Mutating a nanobody against a bacterial DUF3764 domain-containing protein

Target, a DUF3764 domain-containing protein: MMRLLINFEISKSYAEWKAVFDEHKGARDAANIKDVFVGVEAANPHKVHLMFEVADMAAIQAFMQSPENAATIEKAGHIVESTVMVPLAD

Starting nanobody, numbered sequentially along the chain: QVQLQESGGGLVQPGGSLRLSCAASGSISRLLWMGWYRQPPGKQREWVATIFRDSEIAYADSVKGRFAISRDNAKNTVYLQMNDLKPEDTAVYYCNAQSGTRQSWGQGTQVTVSS

The predicted pose of the binder on its target:
Amino acid sequence: MMRLLINFEISKSYAEWKAVFDEHKGARDAANIKDVFVGVEAANPHKVHLMFEVADMAAIQAFMQSPENAATIEKAGHIVESTVMVPLAD
Amino acid sequence: QVQLQESGGGLVQPGGSLRLSCAASGSISRLLWMGWYRQPPGKQREWVATIFRDSEIAYADSVKGRFAISRDNAKNTVYLQMNDLKPEDTAVYYCNAQSGTRQSWGQGTQVTVSS
């Protein structure tokens, strides 16, 4: 098991982004990606922080290859270039 | 989309070492990550190691302590130093990179560990 701490900027409101993120939950469940937490910075409501738990990098990479995921990222307003990923050790 | 080319594979005895290189056609400093996968004979491709943009590193349990991933942004190259090689490490090794939502894969380089 691997945990990934992720943060990024969004071009839409957190409410708008979160609605699309929640709509996509079925796809994450099918890929065995667990949402550990999700939130937005209190002082910057366009900066999202979340944690996924996955089997390994292969699982998250396979998920990210889907055209469905690419369309979801665009719809949600995820500014891809702002993305930071940090793997956590137990 | 960056193009990737692996090199450094070959035949090596158990306990030996090899260094793989993955040369990219452009800048790698802003990629979300680069990494290595391998496909053993008759098995599915499996993850080996990843280096993230901020230089954080993750390894598969099977290679921890034996393999070391590193990056040289000036040369647009990622390396995999493989030490204490075992027959189970025999595979085609693939480099990959994530740029936004797009992934790039190299053609692969064969590593064979046999006495």

Nothing here is measured in the lab: every structure is modelled, and each effect is judged from the predicted interface.

1. Phe52Tyr + Arg53Tyr changes two neighbors in CDR2. Phe52 rests on target Met57, Met85 and Pro87, while Arg53 hydrogen-bonds to the backbone of target Thr83. The pair is computed to be strongly unfavorable. The nanobody docks differently, with Tyr52 hydrogen-bonding to target Gln61 and Tyr53 lying against target Met2, Met57 and Pro87. A hydroxyl may be unwelcome in the nonpolar site of Phe52, though losing the arginine's bond could also matter.

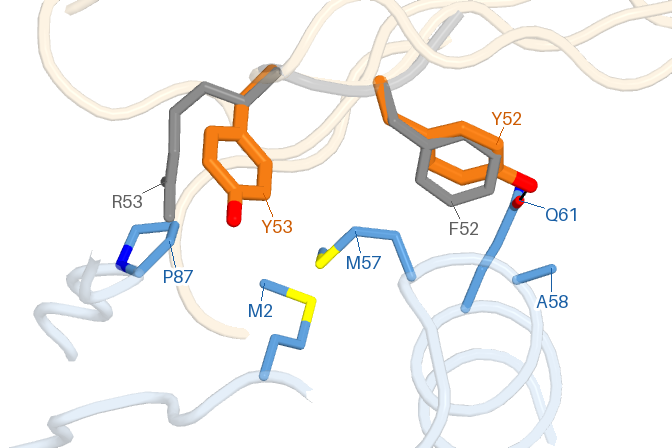
Phe52Tyr + Arg53Tyr near target Met2, Met57, Gln61 and Pro87, with the parent overlaid on the variant's pose (old side chains gray, new ones orange, target residues blue). Here and below, any dashes link polar atoms that lie close in one sampled model; only those that persist from model to model count as bonds in the text.

2. Ala58Val + Gln98Phe + Ser99Phe adds hydrophobic bulk to CDR2 and CDR3. Ala58 touches target Pro87, Gln98 touches target Met64, and Ser99 has no steady partner. This variant is computed to be favorable and becomes the parent sequence. Val58 extends its contacts to target Met2 and Met57, Phe98 lies along helical target residues Gln61, Met64 and Gln65, and Phe99 just grazes target Val80. Burying more surface probably outweighs a few contacts lost elsewhere, but no single mutation can be credited.

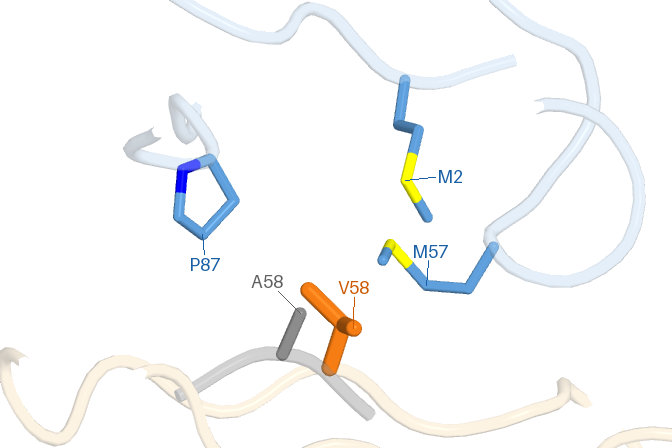
Ala58Val beside target Met2, Met57 and Pro87.

3. Trp33Asn + Asn96Phe + Phe98His alters three residues that all meet target Gln61. Trp33 in CDR1 and Asn96 in CDR3 hydrogen-bond to it, and Phe98 leans against it. Trp33 also covers target Met57 and Met85. The result is computed to be strongly unfavorable. No reliable binding pose emerges, so there are no new contacts to interpret. Giving up two hydrophobic rings and Asn96's amide at once plausibly dismantles the center of the interface.

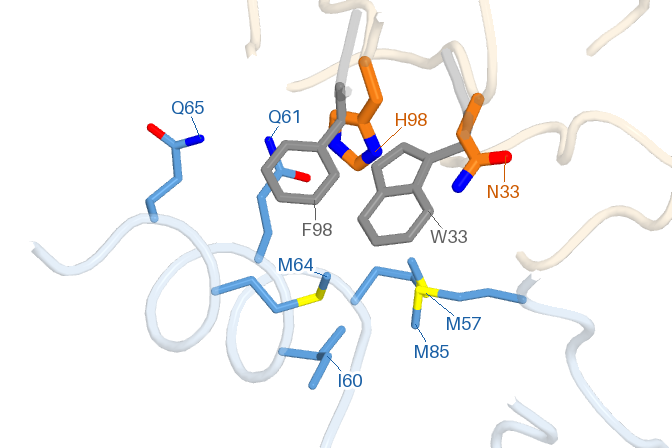
Phe98His + Trp33Asn, placed on the parent's pose near target Met57, Gln61, Met64, Gln65 and Met85.

4. Glu56Ala + Arg102His removes two charges. Glu56 in CDR2 contacts target Pro87, whereas Arg102 in CDR3 has no lasting contact. The effect is computed to be neutral, and the parent sequence stays. Ala56 still reaches the proline, and His102 only brushes target Gln65. Neither charge appears essential, as might be expected of residues that form no salt bridge with the target.

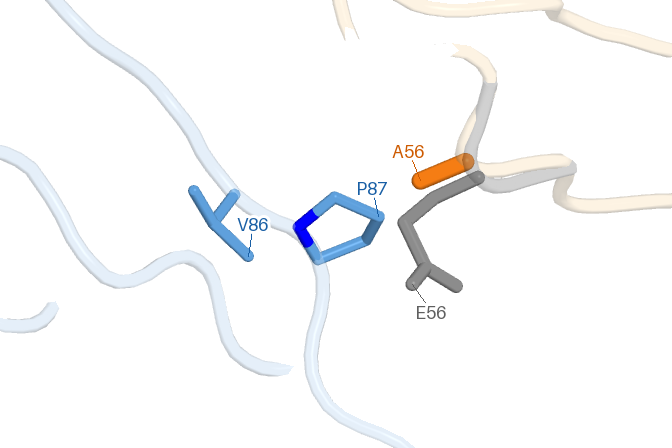
Glu56Ala next to target Val86 and Pro87.

5. Leu32Ile + Asp54Gly + Gly100Asn makes one change in each CDR. Leu32 sits on target Thr83, while Asp54 and Gly100 only skim target Val86 and Met64, respectively. Together the mutations are computed to be neutral, so none is kept. Ile32 adds target Met85, Gly54 has no steady contact, and Asn100 meets target Val80 and hydrogen-bonds to Thr83. The cost of stripping water from the new amide may offset these gains.

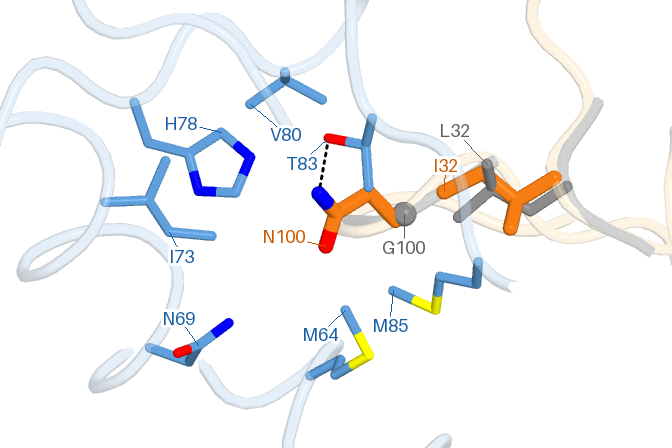
Gly100Asn + Leu32Ile with target Met64, Val80, Thr83 and Met85.

6. Leu32Phe + Asn96His + Gly100Leu enlarges three side chains. In the parent sequence, Leu32 contacts target Thr83, Asn96 hydrogen-bonds to target Gln61, and Gly100 is barely in reach of target Met64. This combination is computed to be unfavorable. Phe32 gains target Val80, and Leu100 meets target Ile73, Val80 and Met85. However, target Gln61 loses its hydrogen bonds to binder positions 33 and 96, along with its contact with Phe98. Disturbing that network likely costs more than the added hydrophobic packing returns.

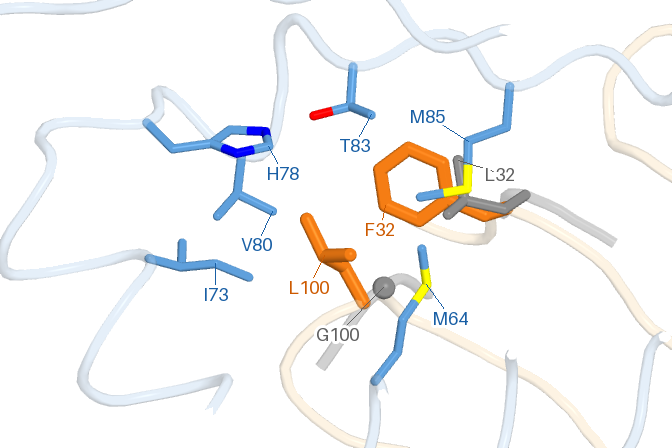
Gly100Leu + Leu32Phe among target Ile73, Val80, Thr83 and Met85.

7. Phe52Met + Phe98Thr replaces two aromatic rings, the first on target Met57, Met85 and Pro87, the second on target Gln61, Met64 and Gln65. A strongly unfavorable change is computed. Met52 no longer reaches target Met85, and Thr98 trades the ring's broad contact for a hydrogen bond to target Gln61. Flat, rigid rings probably cover these surfaces better than a flexible chain or a small polar group.

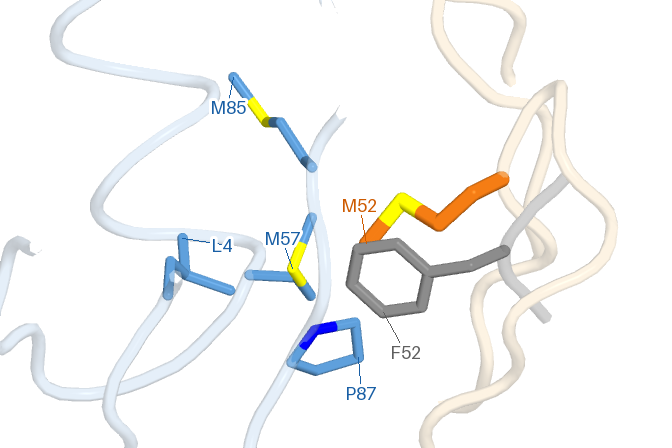
Phe52Met against target Leu4, Met57, Met85 and Pro87.

8. Thr50Val + Gly100Asp + Arg102Ser involves CDR2's Thr50, which contacts target Met57, and two CDR3 residues with little or no contact. The variant is computed to be strongly unfavorable. Val50 keeps the methionine contact, Ser102 stays free, and Asp100 meets target Val80 and Thr83 just as Asn100 did in neutral variant 5. The contacts do not explain the drop. A negative charge against nonpolar surface is one possible cause, and the loss of Thr50's hydroxyl is another.

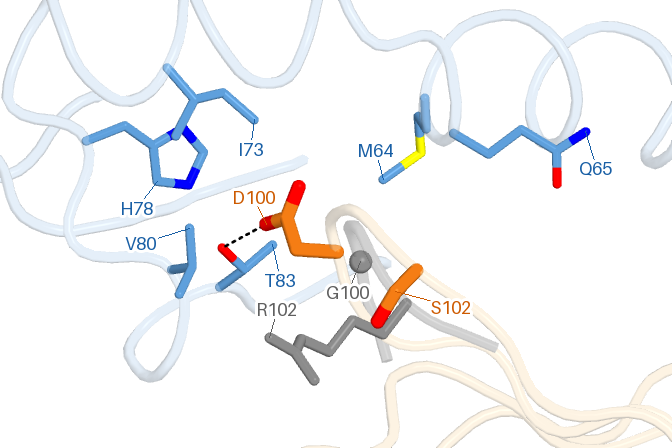
Gly100Asp + Arg102Ser near target Met64, Gln65, Val80 and Thr83.

9. Phe52Tyr, now on its own, adds a hydroxyl to the ring that lies on target Met57, Met85 and Pro87. It is computed to be strongly unfavorable, and the model finds no convincing pose. The site likely offers neither room nor a hydrogen-bond partner for the extra group. This mutation may therefore have been enough to account for variant 1.

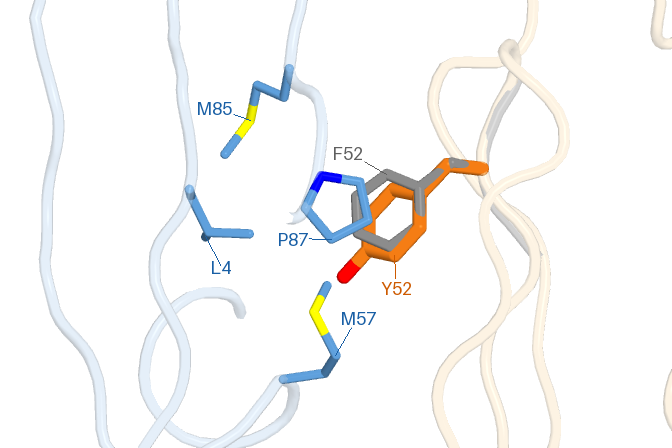
Phe52Tyr, placed on the parent's pose among target Leu4, Met57, Met85 and Pro87.

10. Trp33Leu + Phe52Val + Thr101Leu puts aliphatic side chains in all three CDRs. Trp33 and Phe52 share target Met57 and Met85, with Trp33 also bonding to target Gln61. Thr101 lightly touches target Met64, Gln65, Ile73 and Val80. The outcome is computed to be strongly unfavorable. Leu33 loses target Met85 and the hydrogen bond, and Val52 loses target Met57, although Leu101 settles on target Ile73 and Val80. Hydrophobicity alone seems insufficient where the size and shape of the rings are needed.

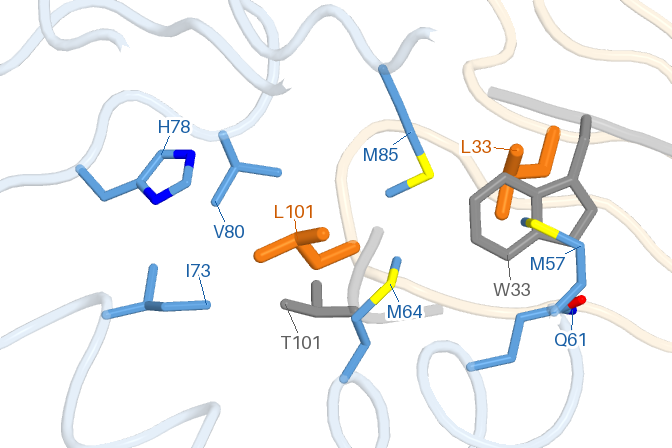
Trp33Leu + Thr101Leu with target Met57, Gln61, Ile73, Val80 and Met85.

11. Thr50Val + Asn96Asp + Phe98Lys introduces two charges into CDR3. Thr50 contacts target Met57, while Asn96 and Phe98 both engage target Gln61. These mutations are computed to be strongly unfavorable. The nanobody moves to another pose, where Val50 touches target Pro45, Asp96 has no steady partner, and Lys98 lies on target Ile79 and forms a salt bridge with Glu9. The original, largely uncharged site probably accommodates the new charges poorly.

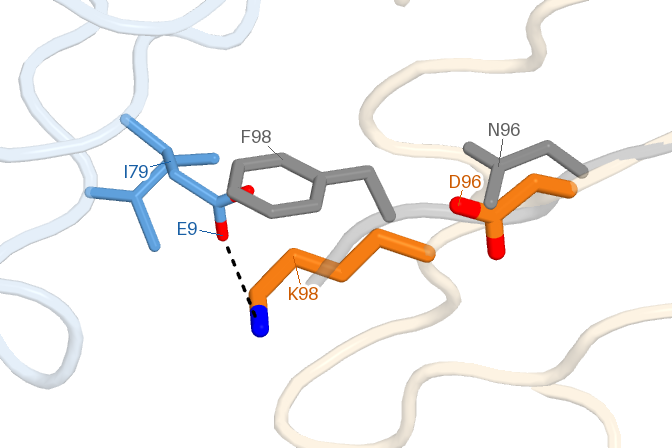
Phe98Lys + Asn96Asp near target Glu9 and Ile79, with the parent overlaid on the variant's pose.

12. Phe52Trp + Asp54Arg enlarges the ring on target Met57, Met85 and Pro87 and reverses a charge that just grazes target Val86. The pair is computed to be strongly unfavorable. Trp52 loses the proline contact, and Arg54 merely brushes target Val84. Nearby, binder Trp33 loses both target Met57 and its hydrogen bond to Gln61, which suggests that the larger ring crowds its neighbor.

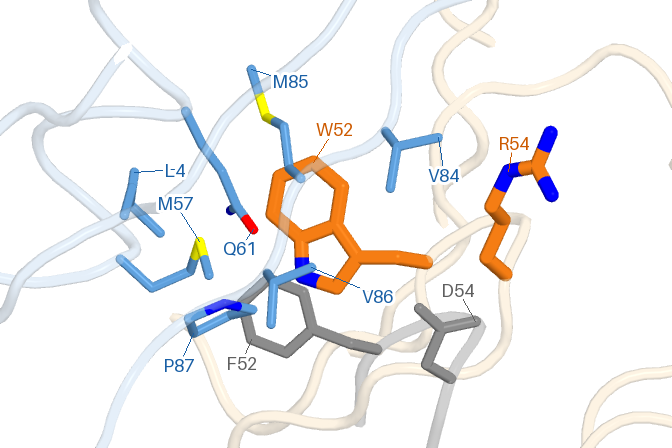
Phe52Trp + Asp54Arg beside target Met57, Gln61, Val84, Met85 and Pro87.

13. Leu32Trp places a large ring at a CDR1 position that contacts only target Thr83. This single mutation is computed to be favorable and joins the parent sequence. Trp32 spans target Met64, Val80, Thr83 and Met85 and hydrogen-bonds to the backbone of Val80. Binder Trp33 also regains target Met64, and Phe99 settles onto target Val80. The indole likely fills spare room while supplying an NH donor, which the isoleucine and phenylalanine tried here lack.

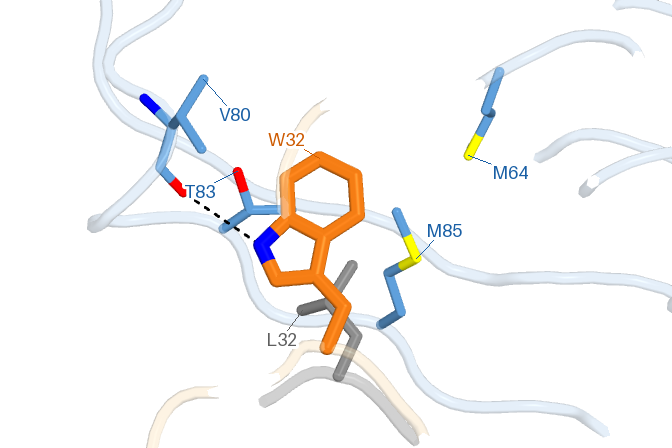
Leu32Trp with target Met64, Val80, Thr83 and Met85.

14. Thr101Ser removes a methyl group from a CDR3 residue that now rests on target Ala70. The change is computed to be neutral and is not carried forward. Ser101 keeps the same contact, so the methyl seems to contribute little at this edge of the interface.

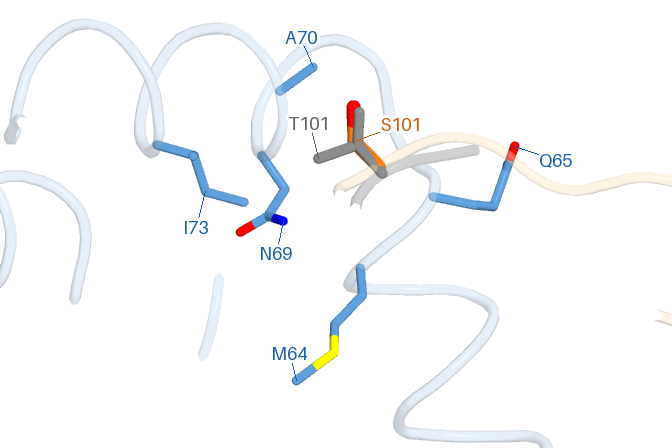
Thr101Ser near target Gln65, Asn69, Ala70 and Ile73.

15. Glu56Asp + Gln103Glu shortens an acidic side chain in CDR2 and adds one in CDR3. Glu56 touches target Pro87, and Gln103 hydrogen-bonds to target Gln61 while lying against Gln65. The variant is computed to be favorable, making it the new parent sequence. Both positions keep the same partners, so the contacts leave the gain unexplained. A carboxylate at 103 may accept a stronger hydrogen bond from the target's glutamine, but neither mutation is tested alone.

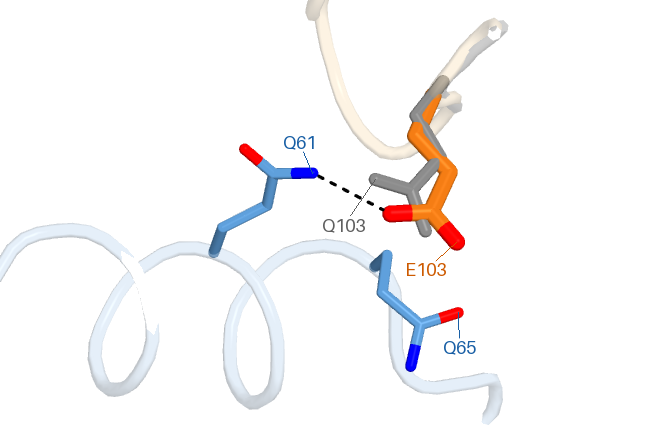
Gln103Glu beside target Gln61 and Gln65.

16. Phe52Pro + Asp54Leu changes two residues in CDR2. Phe52 now contacts target Leu4 as well as Met57, Met85 and Pro87, and Asp54 skims target Met85 and Val86. This pair is computed to be strongly unfavorable. Pro52 hardly reaches the target, and binder Arg53 loses its bond to the backbone of target Thr83. Leu54 picks up target Val84 and Ser55 gains contacts too, but these probably cannot make up for a vacated hydrophobic site and a loop reshaped by proline.

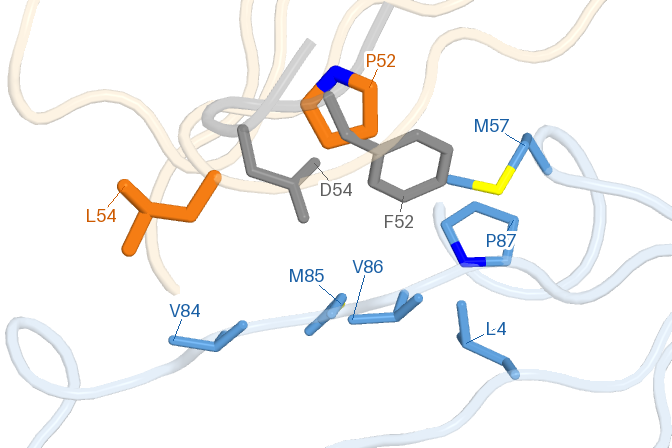
Phe52Pro + Asp54Leu near target Leu4, Met57, Val84, Met85 and Pro87.

The best design overall is variant 15, which carries Leu32Trp + Glu56Asp + Ala58Val + Gln98Phe + Ser99Phe + Gln103Glu. Its interface is confidently modelled and is computed to be far more favorable than that of the starting nanobody.

Final sequence: QVQLQESGGGLVQPGGSLRLSCAASGSISRLWWMGWYRQPPGKQREWVATIFRDSDIVYADSVKGRFAISRDNAKNTVYLQMNDLKPEDTAVYYCNAFFGTRESWGQGTQVTVSS

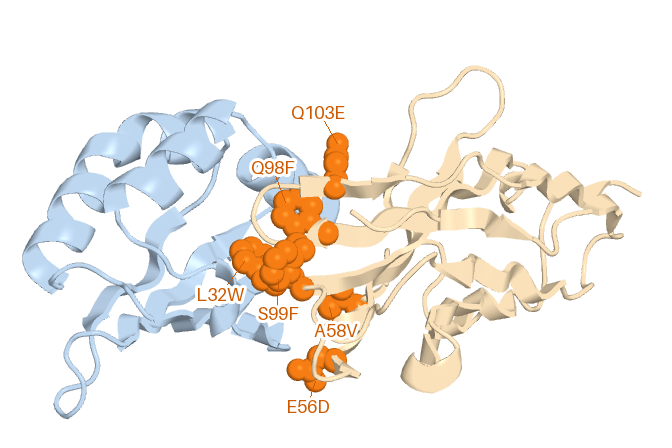
The final complex, with the target in pale blue, the nanobody in pale orange and the side chains that differ from the start as orange spheres.

The predictions favor a binder that covers this target's methionine-rich surface with well-fitted aromatic rings. Binder Phe52 occupies the site formed by target Leu4, Met57, Met85 and Pro87, and every variant that replaces it fares much worse, though only tyrosine is tested alone. Trp33 spans target Met57, Gln61, Met64 and Met85, and Phe98 lies along the target helix. The clearest single gain is tryptophan at binder position 32, which combines broad packing with a bond to the target backbone. A small hydrophobic residue such as Val58 suits the patch at target Met2 and Pro87.

On the polar side, the predictions favor surrounding target Gln61 with hydrogen-bond partners, here binder Trp33, Tyr37, Asn96 and Glu103, and keeping Arg53's bond to the backbone of target Thr83. Binder positions 56, 101 and 102 appear more tolerant. The changes to avoid are replacing the central rings, adding bulk that disturbs the bonds to target Gln61 and, more tentatively, placing charges at binder positions 96, 98 or 100.